# Tuning an antibody against a Mycena DUF6699 domain

How can an antibody cover a patch of methionines and aromatic rings while also accommodating the arginines and lysines among them? This site on the DUF6699 domain-containing protein from Mycena poses that problem: nonpolar groups favor burial, while charged groups need water or a polar partner.

Target sequence: MMQPAVTPAATRMRLMHPRLPWYVDVKRIQNTHGITLYDVLYALFEELDRPIAGRDFWNEELGRKDRDSLTQAFKERCRMNGRAGEKTEMMKGVKRVDFLGADCVFVGLVRRNGMWEIKTTNEH

Starting antibody Fv: VH: EVQLVESGGGLVQPGGSLRLSCAASGFTFDDYIMHWVRQAPGKGLEWVSAIIVEFDFTYYADSVKGRFTISRDNSKNTLYLQMNSLRAEDTAVYYCARNQTPFIFVNQGFAVWGQGTLVTVSS VL: DIQMTQSPSSLSASVGDRVTITCQASQDIYEFLNWYQQKPGKAPKLLIYDADELETGVPSRFSGSGSGTDFTFTISSLQPEDIATYYCQQMYNLPSTFGQGTKVEIK

Here is the predicted structure of the unmutated complex.
């Protein structure tokens, strides 16, 4: 986890994903030469664990089909925590990670014109 | 016209029970998270309980856990609060409240409130 | 439980004055803070949600700002009808919690 996240090492990283309407900005947590893989994974976990606000759901960028898909992703994530975990997770609401749907497993980063695209795959 | 109307408040002795009702109209009741909020005389607002749509998960403030039960009857568009083992500190105006939008998460403001119903617990 | 500390407890101001009320959370609640107005004998009325979003039908003299732990509610030009008690509320987690309220009066 202490290795540089990219070669050559970066001091600033902004991450994006086509399904996420937010950027993820990575800051160094470790006292290292550049941003590490740990820094990236920590930033992703922290940012994607955030609840969404009403404006992230009720806006002109999302149609009914998009909102239904998001709701289903949320329900599925809650169910995957077991009975006790489902109630607890439901209380937290829809999270930013729910925008990824089933494609929520981190695979790597690809350089995109001054930013990095987060590459994800499904849970299988 | 969106409305919430509470009823069932009154005077009760400590240790007694009371059931509050909140009649809803003007919206699709089944689609919203519903809450109870209370306010003791001269005091601030205190959240009491919530019931989440589609899953019927219920949540309570520690001060009422084990004594109060929130429930809903979608066929009657009515929210309930069963209050048992009442104490003097439960004396308050009780409001029912509805989230802003028909969505299954709790991170919302309470856009619709009833007028409140007074519960007085005194010996 | 997340504690909400509201300041001041009361204030008096003249019509036309700028009024500022603050609310501090005991932990990070991101933007999940709401502001309510309550007049005597009435139910609370939602004014601001998600820290800075104005509820439909609420006059633009009301505004909110902040994120994390420190939040501010502002009435840009106090009107006579704004005499009320104002409450902040966190809705980041259940149990939801309110500030103790700020009573606003006209001098």
């Amino acid at each position: 986890m202490m290795q540089p996240a990219v070669t050559p090492a970066a001091t600033r990283m902004r991450l994006m994903h086509p399904r996420l309407p937010w950027y993820v900005d990575v800051k160094r947590i470790q006292n290292t030469h550049g941003i590490t893989l740990y820094d990236v994974l920590y930033a992703l976990f922290e940012e994607l664990d955030r609840p969404i606000a009403g404006r992230d759901f009720w806006n002109e960028e999302l149609g009914r089909k998009d909102r239904d898909s998001l709701t289903q992703a949320f329900k599925e994530r809650c169910r995957m925590n077991g009975r006790a975990g489902e109630k607890t997770e439901m209380m937290k609401g829809v999270k930013r990670v729910d925008f990824l749907g089933a494609d929520c497993v981190f695979v790597g980063l690809v350089r995109r014109n001054g930013m990095w695209e987060i590459k994800t795959t499904n849970e299988h | 016209e969106v409305q919430l109307v509470e009823s069932g408040g009154g005077l009760v002795q400590p240790g007694g029970s009371l059931r509050l009702s909140c009649a809803a109209s003007g919206f699709t009741f089944d689609d919203y998270i519903m809450h109870w909020v209370r306010q003791a005389p001269g005091k601030g607002l205190e959240w009491v309980s919530a019931i989440i749509v589609e899953f019927d998960f219920t949540y309570y403030a520690d001060s009422v856990k084990g004594r109060f039960t929130i429930s809903r009857d979608n066929s009657k568009n009515t929210l309930y609060l069963q209050m048992n083992s009442l104490r003097a500190e439960d004396t308050a105006v009780y409001y029912c409240a509805r989230n802003q939008t028909p969505f299954i998460f709790v991170n919302q403001g309470f856009a619709v409130w009833g007028q409140g119903t007074l519960v007085t617990v005194s010996s | 439980d997340i504690q909400m500390t509201q300041s001041p407890s009361s204030l008096s101001a003249s019509v036309g004055d700028r009024v500022t009320i603050t609310c501090q959370a005991s932990q990070d609640i991101y933007e999940f803070l709401n502001w309510y107005q309550q007049k005597p004998g009435k139910a609370p009325k939602l004014l601001i949600y998600d820290a800075d979003e104005l509820e439909t039908g609420v006059p633009s003299r009301f505004s909110g700002s902040g994120s994390g732990t420190d939040f501010t509610f502002t009435i840009s030009s106090l009107q006579p009808e704004d005499i009320a008690t104002y409450y902040c509320q966190q809705m980041y987690n259940l149990p939801s919690t309110f500030g103790q309220g700020t009573k606003v009066e006209i001098k």

Residues are numbered sequentially along each chain, rather than by an antibody convention. All structures and binding effects here are computed, not measured.

In the starting model, heavy-chain CDR-H2 lies against target Lys75 and the helix bearing Lys87, Met90 and Met91. Heavy-chain CDR-H3 reaches target Phe57, Trp58, Phe74 and Val94, while the light-chain loops cover the target stretch from Arg50 to Arg55. Each trial modifies the reference, meaning the best design so far, and is compared with it.

## Trial 1: light-chain tyrosine 30 to glutamate

This substitution is predicted to be strongly deleterious. The CDR-L1 tyrosine rests against target Arg50, so a glutamate might seem to offer a salt bridge, yet the variant cannot be placed reliably on the target. One possible reason is that an acid is unwelcome beside light-chain Glu31, which already pairs with that arginine. The starting design remains the reference.

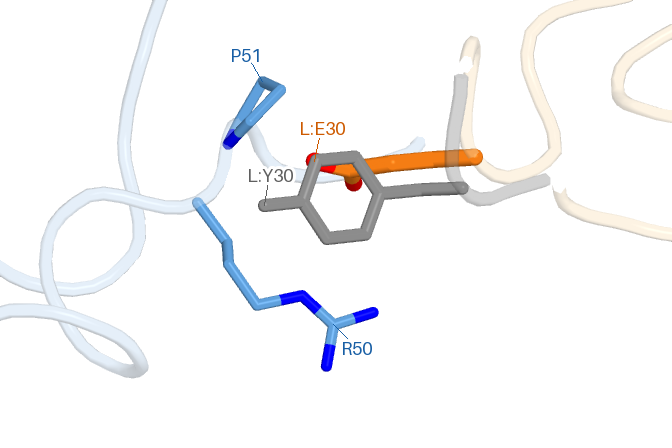
Light-chain tyrosine 30 (old side chain, gray) to glutamate (new, orange), with target Arg50 and Pro51 (blue). Throughout, dashed lines are the polar contacts of just the one model drawn; the discussion ignores those that don't recur across predictions.

## Trial 2: heavy-chain phenylalanine 57 to leucine and phenylalanine 105 to isoleucine

Predicted binding is greatly reduced, and both substitutions are dropped. In CDR-H2, leucine keeps the ring's contacts with target Lys87 and Met90 but loses Glu86. In CDR-H3, position 105 moves from target Gly54, Gly93 and Val94 to Ile52 and Phe57. Smaller aliphatic groups may cover these surfaces less well, though neither can be blamed individually.

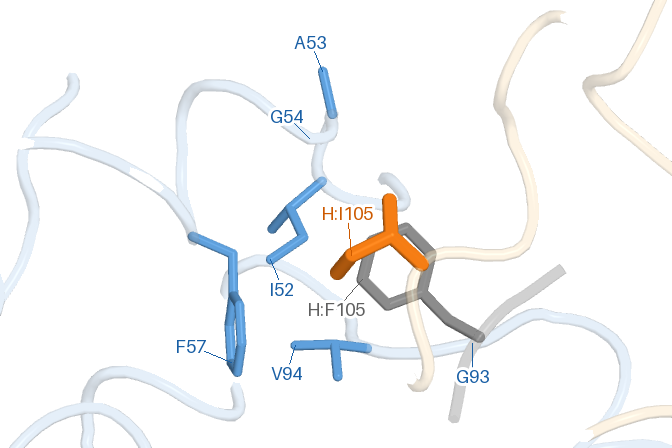
Heavy-chain phenylalanine 105 to isoleucine, with target Ile52, Gly54, Phe57, Gly93 and Val94.

## Trial 3: heavy-chain threonine 101 to tryptophan and light-chain tyrosine 30 to isoleucine

The pair is predicted to be neutral, so the reference stands. The CDR-H3 tryptophan gives up threonine's hydrogen bond to target Trp58, but still lies against that residue and also reaches Gly54. The isoleucine only grazes target Arg50 and Pro51. Added surface may offset what is lost, and light-chain position 30 appears not to need a ring in this setting.

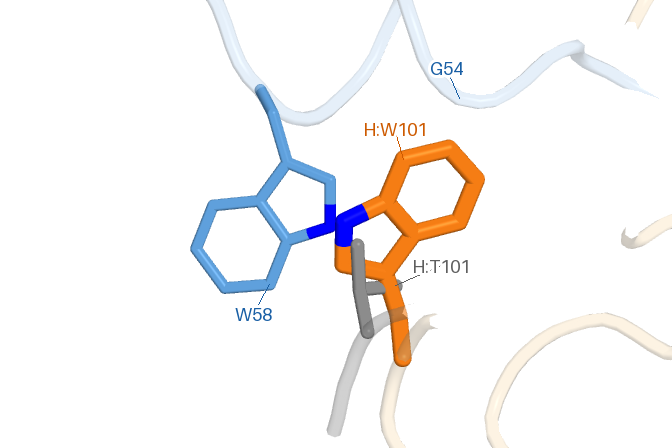
Heavy-chain threonine 101 to tryptophan, with target Gly54 and Trp58.

## Trial 4: heavy-chain threonine 58 to histidine and light-chain tyrosine 30 to aspartate

This variant underperforms badly in silico and is discarded. In the reference, heavy-chain Thr58 of CDR-H2 hydrogen-bonds through its backbone to target Lys87, and the tyrosine meets target Arg50. No dependable structure shows what replaces these contacts. An acid at light-chain position 30 echoes trial 1, but the histidine could contribute too.

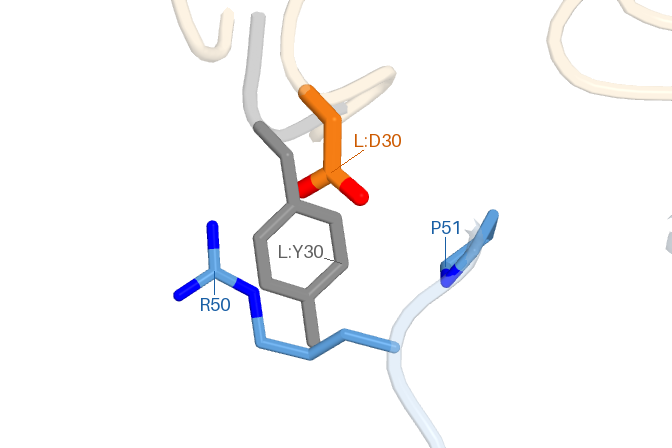
Light-chain tyrosine 30 to aspartate, with target Arg50 and Pro51.

## Trial 5: heavy-chain asparagine 107 to glutamine and light-chain tyrosine 30 to arginine

Predicted binding is essentially unchanged, and neither substitution is kept. The CDR-H3 asparagine only brushes the target, whereas the longer glutamine hydrogen-bonds to the backbone of target Met91 and Lys92. The arginine stays against target Arg50, bringing like charges together, and light-chain Asp50 loses its salt bridge to target Arg55. These effects may cancel.

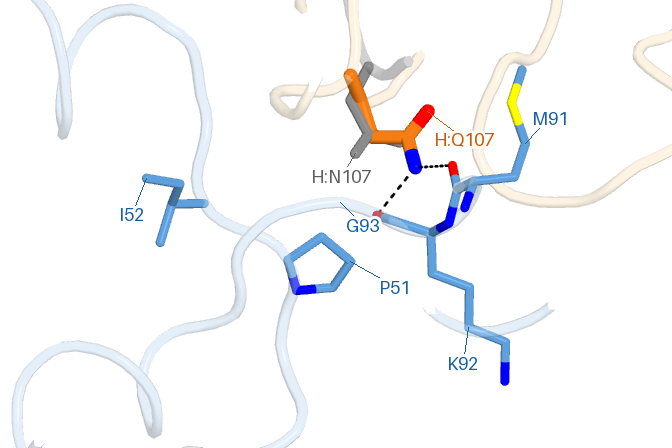
Heavy-chain asparagine 107 to glutamine, with target Met91, Lys92 and Gly93.

## Trial 6: heavy-chain phenylalanine 55 to leucine and light-chain phenylalanine 32 to tyrosine

A large predicted loss rules out this pair. Heavy-chain Phe55 in CDR-H2 touches target Lys75 and Met90, while light-chain Phe32 in CDR-L1 covers target Pro51, Ile52 and Ala53. A hydroxyl could be costly to bury on that nonpolar stretch, but without a trustworthy model of the variant the cause stays open.

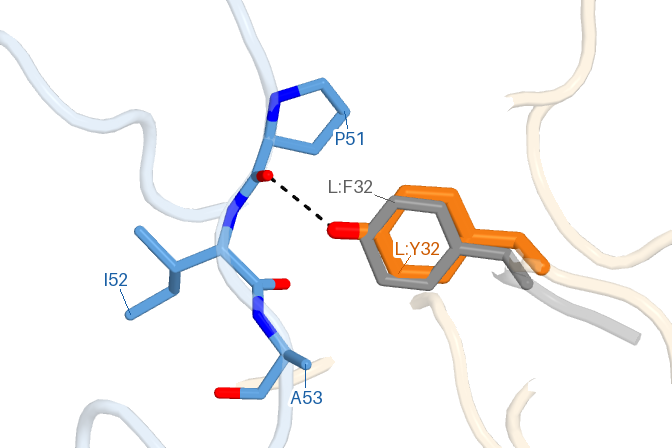
Light-chain phenylalanine 32 to tyrosine, with target Pro51, Ile52 and Ala53.

## Trial 7: light-chain tyrosine 30 to arginine and phenylalanine 32 to tryptophan

Together these are predicted to diminish binding sharply, and the reference is retained. The original rings span target Arg50 to Ala53, and their replacements have no reliable placement. Since the arginine is tolerated in trial 5, suspicion falls on the tryptophan, which may be too bulky, although it is not tested alone.

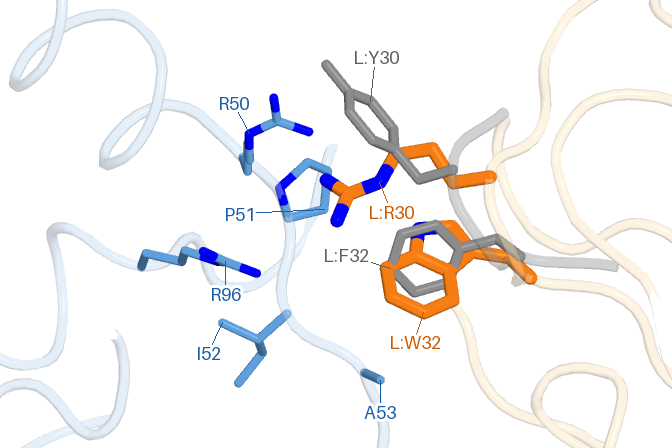
Light-chain phenylalanine 32 to tryptophan and tyrosine 30 to arginine, with target Arg50, Pro51, Ile52, Ala53 and Arg96.

## Trial 8: heavy-chain asparagine 107 to glycine and light-chain leucine 94 to phenylalanine

The combination is predicted to be highly deleterious and is set aside. The asparagine makes only glancing contact, while the CDR-L3 leucine sits against target Met91. Glycine might loosen CDR-H3, or phenylalanine might crowd the methionine. The modelled complex is too uncertain to distinguish these possibilities.

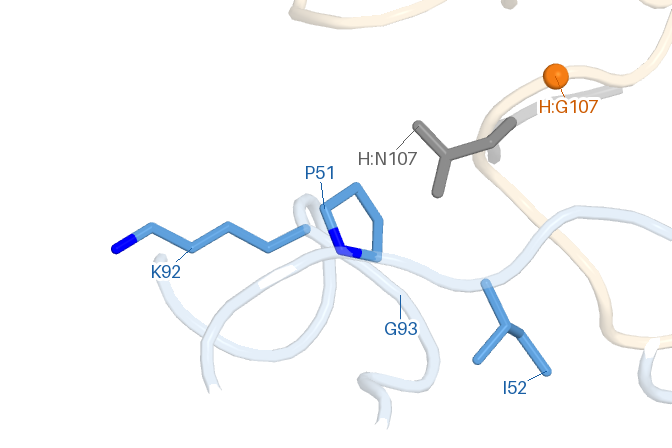
Heavy-chain asparagine 107 to glycine, with target Pro51, Ile52, Lys92 and Gly93.

## Trial 9: light-chain tyrosine 92 to tryptophan

Predicted binding is much reduced, so tyrosine stays. This CDR-L3 ring leans on target Pro51, a common pairing of aromatic face and proline. Tryptophan can pair that way too, but here it yields no convincing bound arrangement. Its larger ring may not fit the available space.

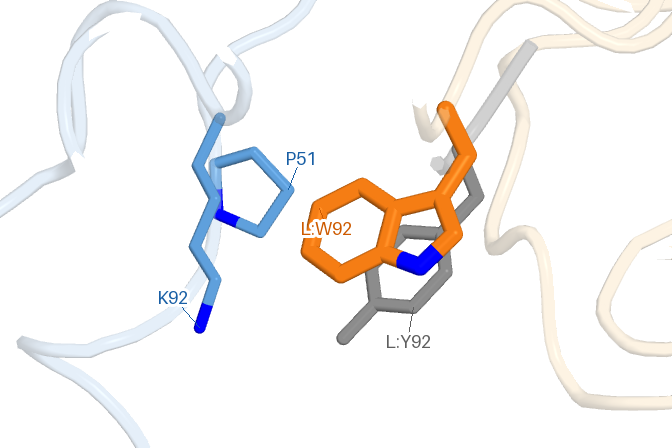
Light-chain tyrosine 92 to tryptophan, with target Pro51 and Lys92.

## Trial 10: heavy-chain phenylalanine 103 to serine

Serine is predicted to be neutral and is not adopted. This CDR-H3 position keeps contact with target Phe57 but loses Val94. Meanwhile heavy-chain Phe105 trades target Gly93 for Ile52, and light-chain Asp50 exchanges its salt bridge with target Arg55 for a hydrogen bond to the Gly54 backbone. The ring seems dispensable, perhaps because other residues adjust.

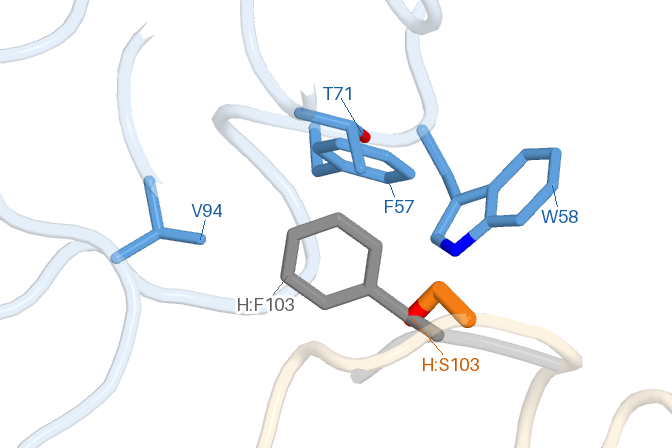
Heavy-chain phenylalanine 103 to serine, with target Phe57, Trp58, Thr71 and Val94.

## Trial 11: heavy-chain tyrosine 59 to leucine

Leucine underperforms by a wide margin in silico, leaving the reference in place. The CDR-H2 tyrosine lies across target Lys87 and Met91 and hydrogen-bonds to the Lys87 backbone. The variant's contacts cannot be assigned with confidence, but leucine lacks both the flat ring and the hydroxyl, which plausibly explains the loss.

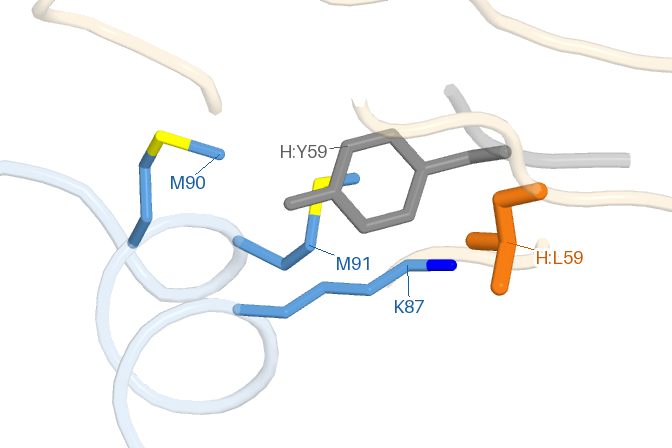
Heavy-chain tyrosine 59 to leucine, with target Lys87, Met90 and Met91.

## Trial 12: light-chain glutamate 31 to tyrosine

The result is a predicted loss, and glutamate is retained. From CDR-L1 it forms salt bridges with target Arg50 and Arg55, whereas tyrosine simply rests on target Ala53. A small nonpolar contact apparently cannot replace charge pairing on this basic part of the site.

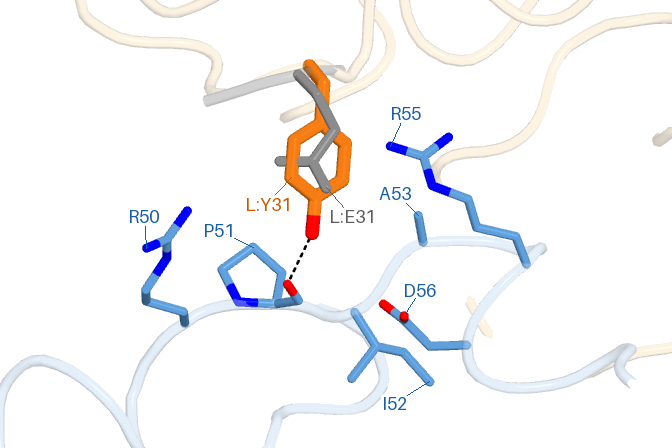
Light-chain glutamate 31 to tyrosine, with target Arg50, Ala53, Arg55 and Asp56.

## Trial 13: heavy-chain tyrosine 59 to phenylalanine

Removing the hydroxyl is predicted to diminish binding, so the reference holds. The ring still meets target Lys87 and Met91, but the hydrogen bond to the Lys87 backbone disappears and some contacts elsewhere shift. The loss is milder than with leucine, suggesting that ring and hydroxyl each contribute.

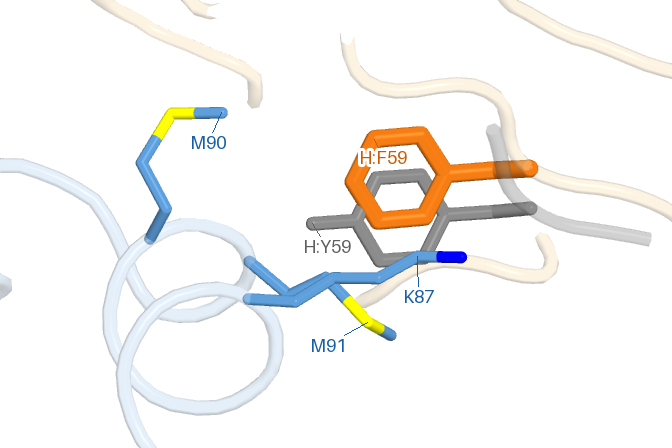
Heavy-chain tyrosine 59 to phenylalanine, with target Lys87, Met90 and Met91.

## Trial 14: heavy-chain asparagine 107 to threonine

Predicted binding is improved, and this variant becomes the reference. Asparagine skims target Pro51, Ile52, Lys92 and Gly93, and threonine skims only Ile52, so direct contacts do not explain the gain.

Elsewhere, heavy-chain Ile33 and Ile52 now reach target Met91, and heavy-chain Phe105 leaves target Gly93 for Phe74. Light-chain Asp50 loses its salt bridge to target Arg55. The β-branched threonine may shape CDR-H3 in a way that improves nonpolar packing nearby.

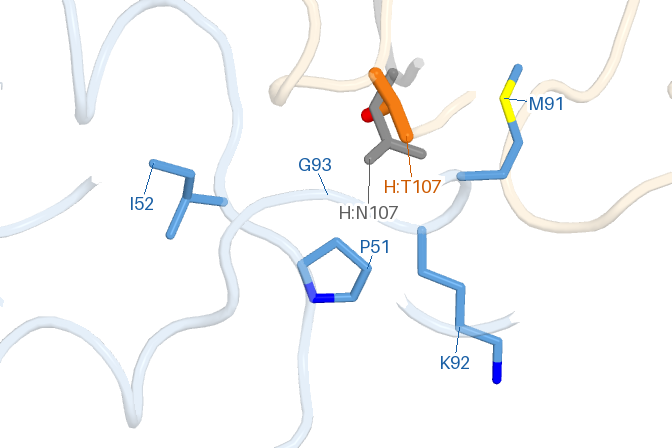
Heavy-chain asparagine 107 to threonine, with target Pro51, Ile52, Met91, Lys92 and Gly93.

## Trial 15: heavy-chain isoleucine 52 to threonine and light-chain aspartate 50 to phenylalanine

This pair brings a large predicted loss against the new reference and is dropped. The CDR-H2 isoleucine nestles against target Met90 and Met91, which the smaller, more polar threonine hardly reaches. In CDR-L2, phenylalanine replaces a lightly touching aspartate and settles on target Ala53. Light-chain Phe32 loses that alanine, and light-chain Glu31 loses its salt bridge to target Arg55. Either disturbance could matter.

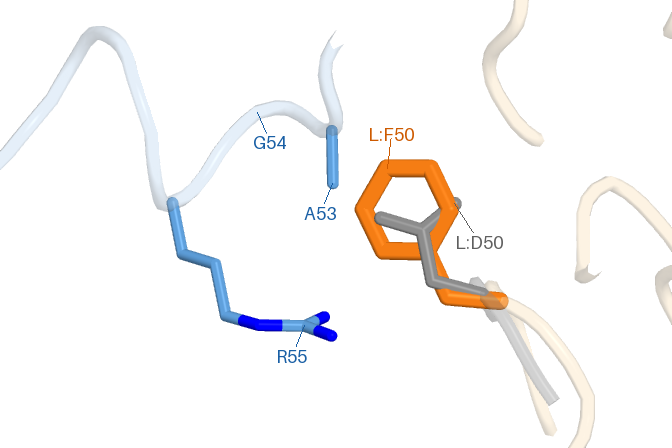
Light-chain aspartate 50 to phenylalanine, with target Ala53, Gly54 and Arg55.

## Trial 16: heavy-chain phenylalanine 55 to tyrosine and phenylalanine 103 to proline

The variant outperforms the reference in silico, and both substitutions are carried forward with heavy-chain Thr107. Tyrosine keeps the contact with target Met90 but not Lys75. Heavy-chain Phe103 by now only grazes target Thr71, and proline makes no lasting contact. The contacts therefore offer no clear explanation. Proline may stiffen CDR-H3, or tyrosine may suit a partly exposed position, but their effects are not separated.

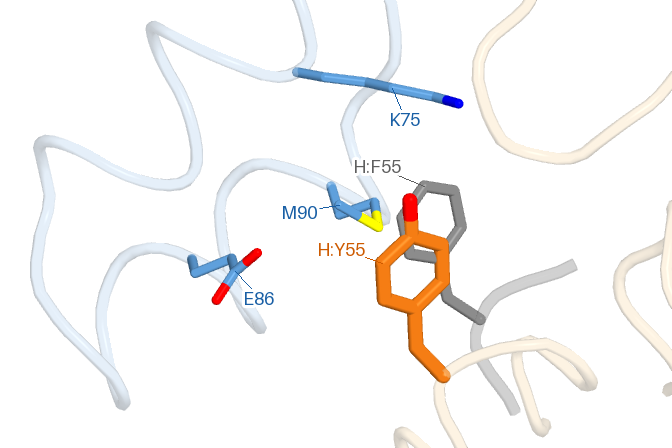
Heavy-chain phenylalanine 55 to tyrosine, with target Lys75, Glu86 and Met90.

## Trial 17: heavy-chain tyrosine 59 to histidine

Histidine is predicted to be strongly deleterious and is not kept. No well-defined complex emerges. Although aromatic and able to hydrogen-bond, histidine is shorter and more polar than tyrosine, so it probably cannot both cover target Met91 and reach the Lys87 backbone.

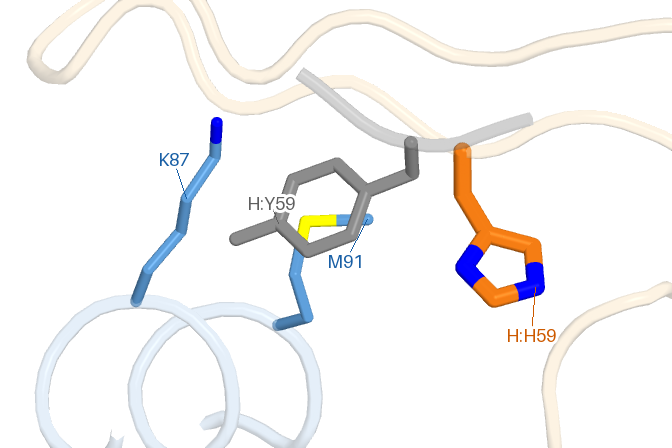
Heavy-chain tyrosine 59 to histidine, with target Lys87 and Met91.

## The final design

The best design comes from trial 16, with predicted binding greatly improved over the start. It carries heavy-chain phenylalanine 55 to tyrosine, phenylalanine 103 to proline and asparagine 107 to threonine, and its interface is modelled with confidence.

Final sequence: VH: EVQLVESGGGLVQPGGSLRLSCAASGFTFDDYIMHWVRQAPGKGLEWVSAIIVEYDFTYYADSVKGRFTISRDNSKNTLYLQMNSLRAEDTAVYYCARNQTPPIFVTQGFAVWGQGTLVTVSS VL: DIQMTQSPSSLSASVGDRVTITCQASQDIYEFLNWYQQKPGKAPKLLIYDADELETGVPSRFSGSGSGTDFTFTISSLQPEDIATYYCQQMYNLPSTFGQGTKVEIK

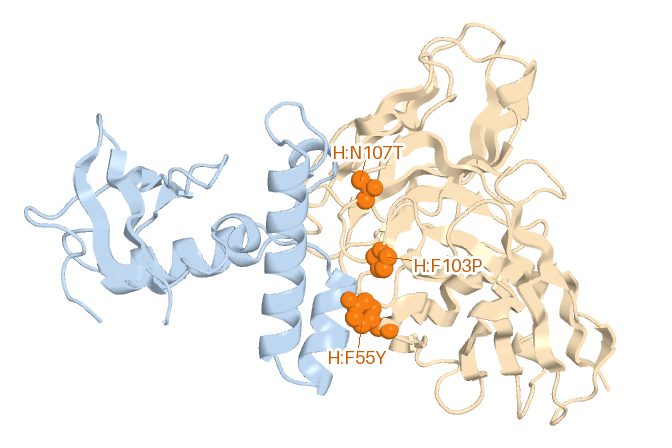
The final complex, with the target pale blue, the antibody pale orange and the side chains that differ from the start as orange spheres.

## What this target wants from a binder

Around target Lys87, Met90 and Met91, the predictions favor a hydrophobic cover, supplied by heavy-chain Ile33, Ile52, Tyr55, Phe57 and Tyr59 and light-chain Leu94. The evidence is clearest for heavy-chain Tyr59, which combines a ring with a hydrogen bond to the target backbone. Leucine, phenylalanine and histidine all underperform there in silico.

Along target Pro51 to Ala53, the predictions favor keeping light-chain Phe32 and Tyr92. For target Arg50 and Arg55 they favor acidic partners, which in the final model are light-chain Glu31, Asp52 and Glu53.

In heavy-chain CDR-H3, nonpolar Ile104 and Val106 make the final contacts, reaching target Phe74 and Phe57 respectively. The favored loop has threonine at 107 and, tested only alongside Tyr55, proline at 103, so positions with little direct contact deserve exploration.

The predictions argue against an acid at light-chain position 30, tyrosine in place of light-chain Glu31, and tryptophan at light-chain position 92. Paired substitutions also suggest caution with larger rings at light-chain position 32, new rings at light-chain positions 50 and 94, and smaller side chains at the hydrophobic positions of CDR-H2.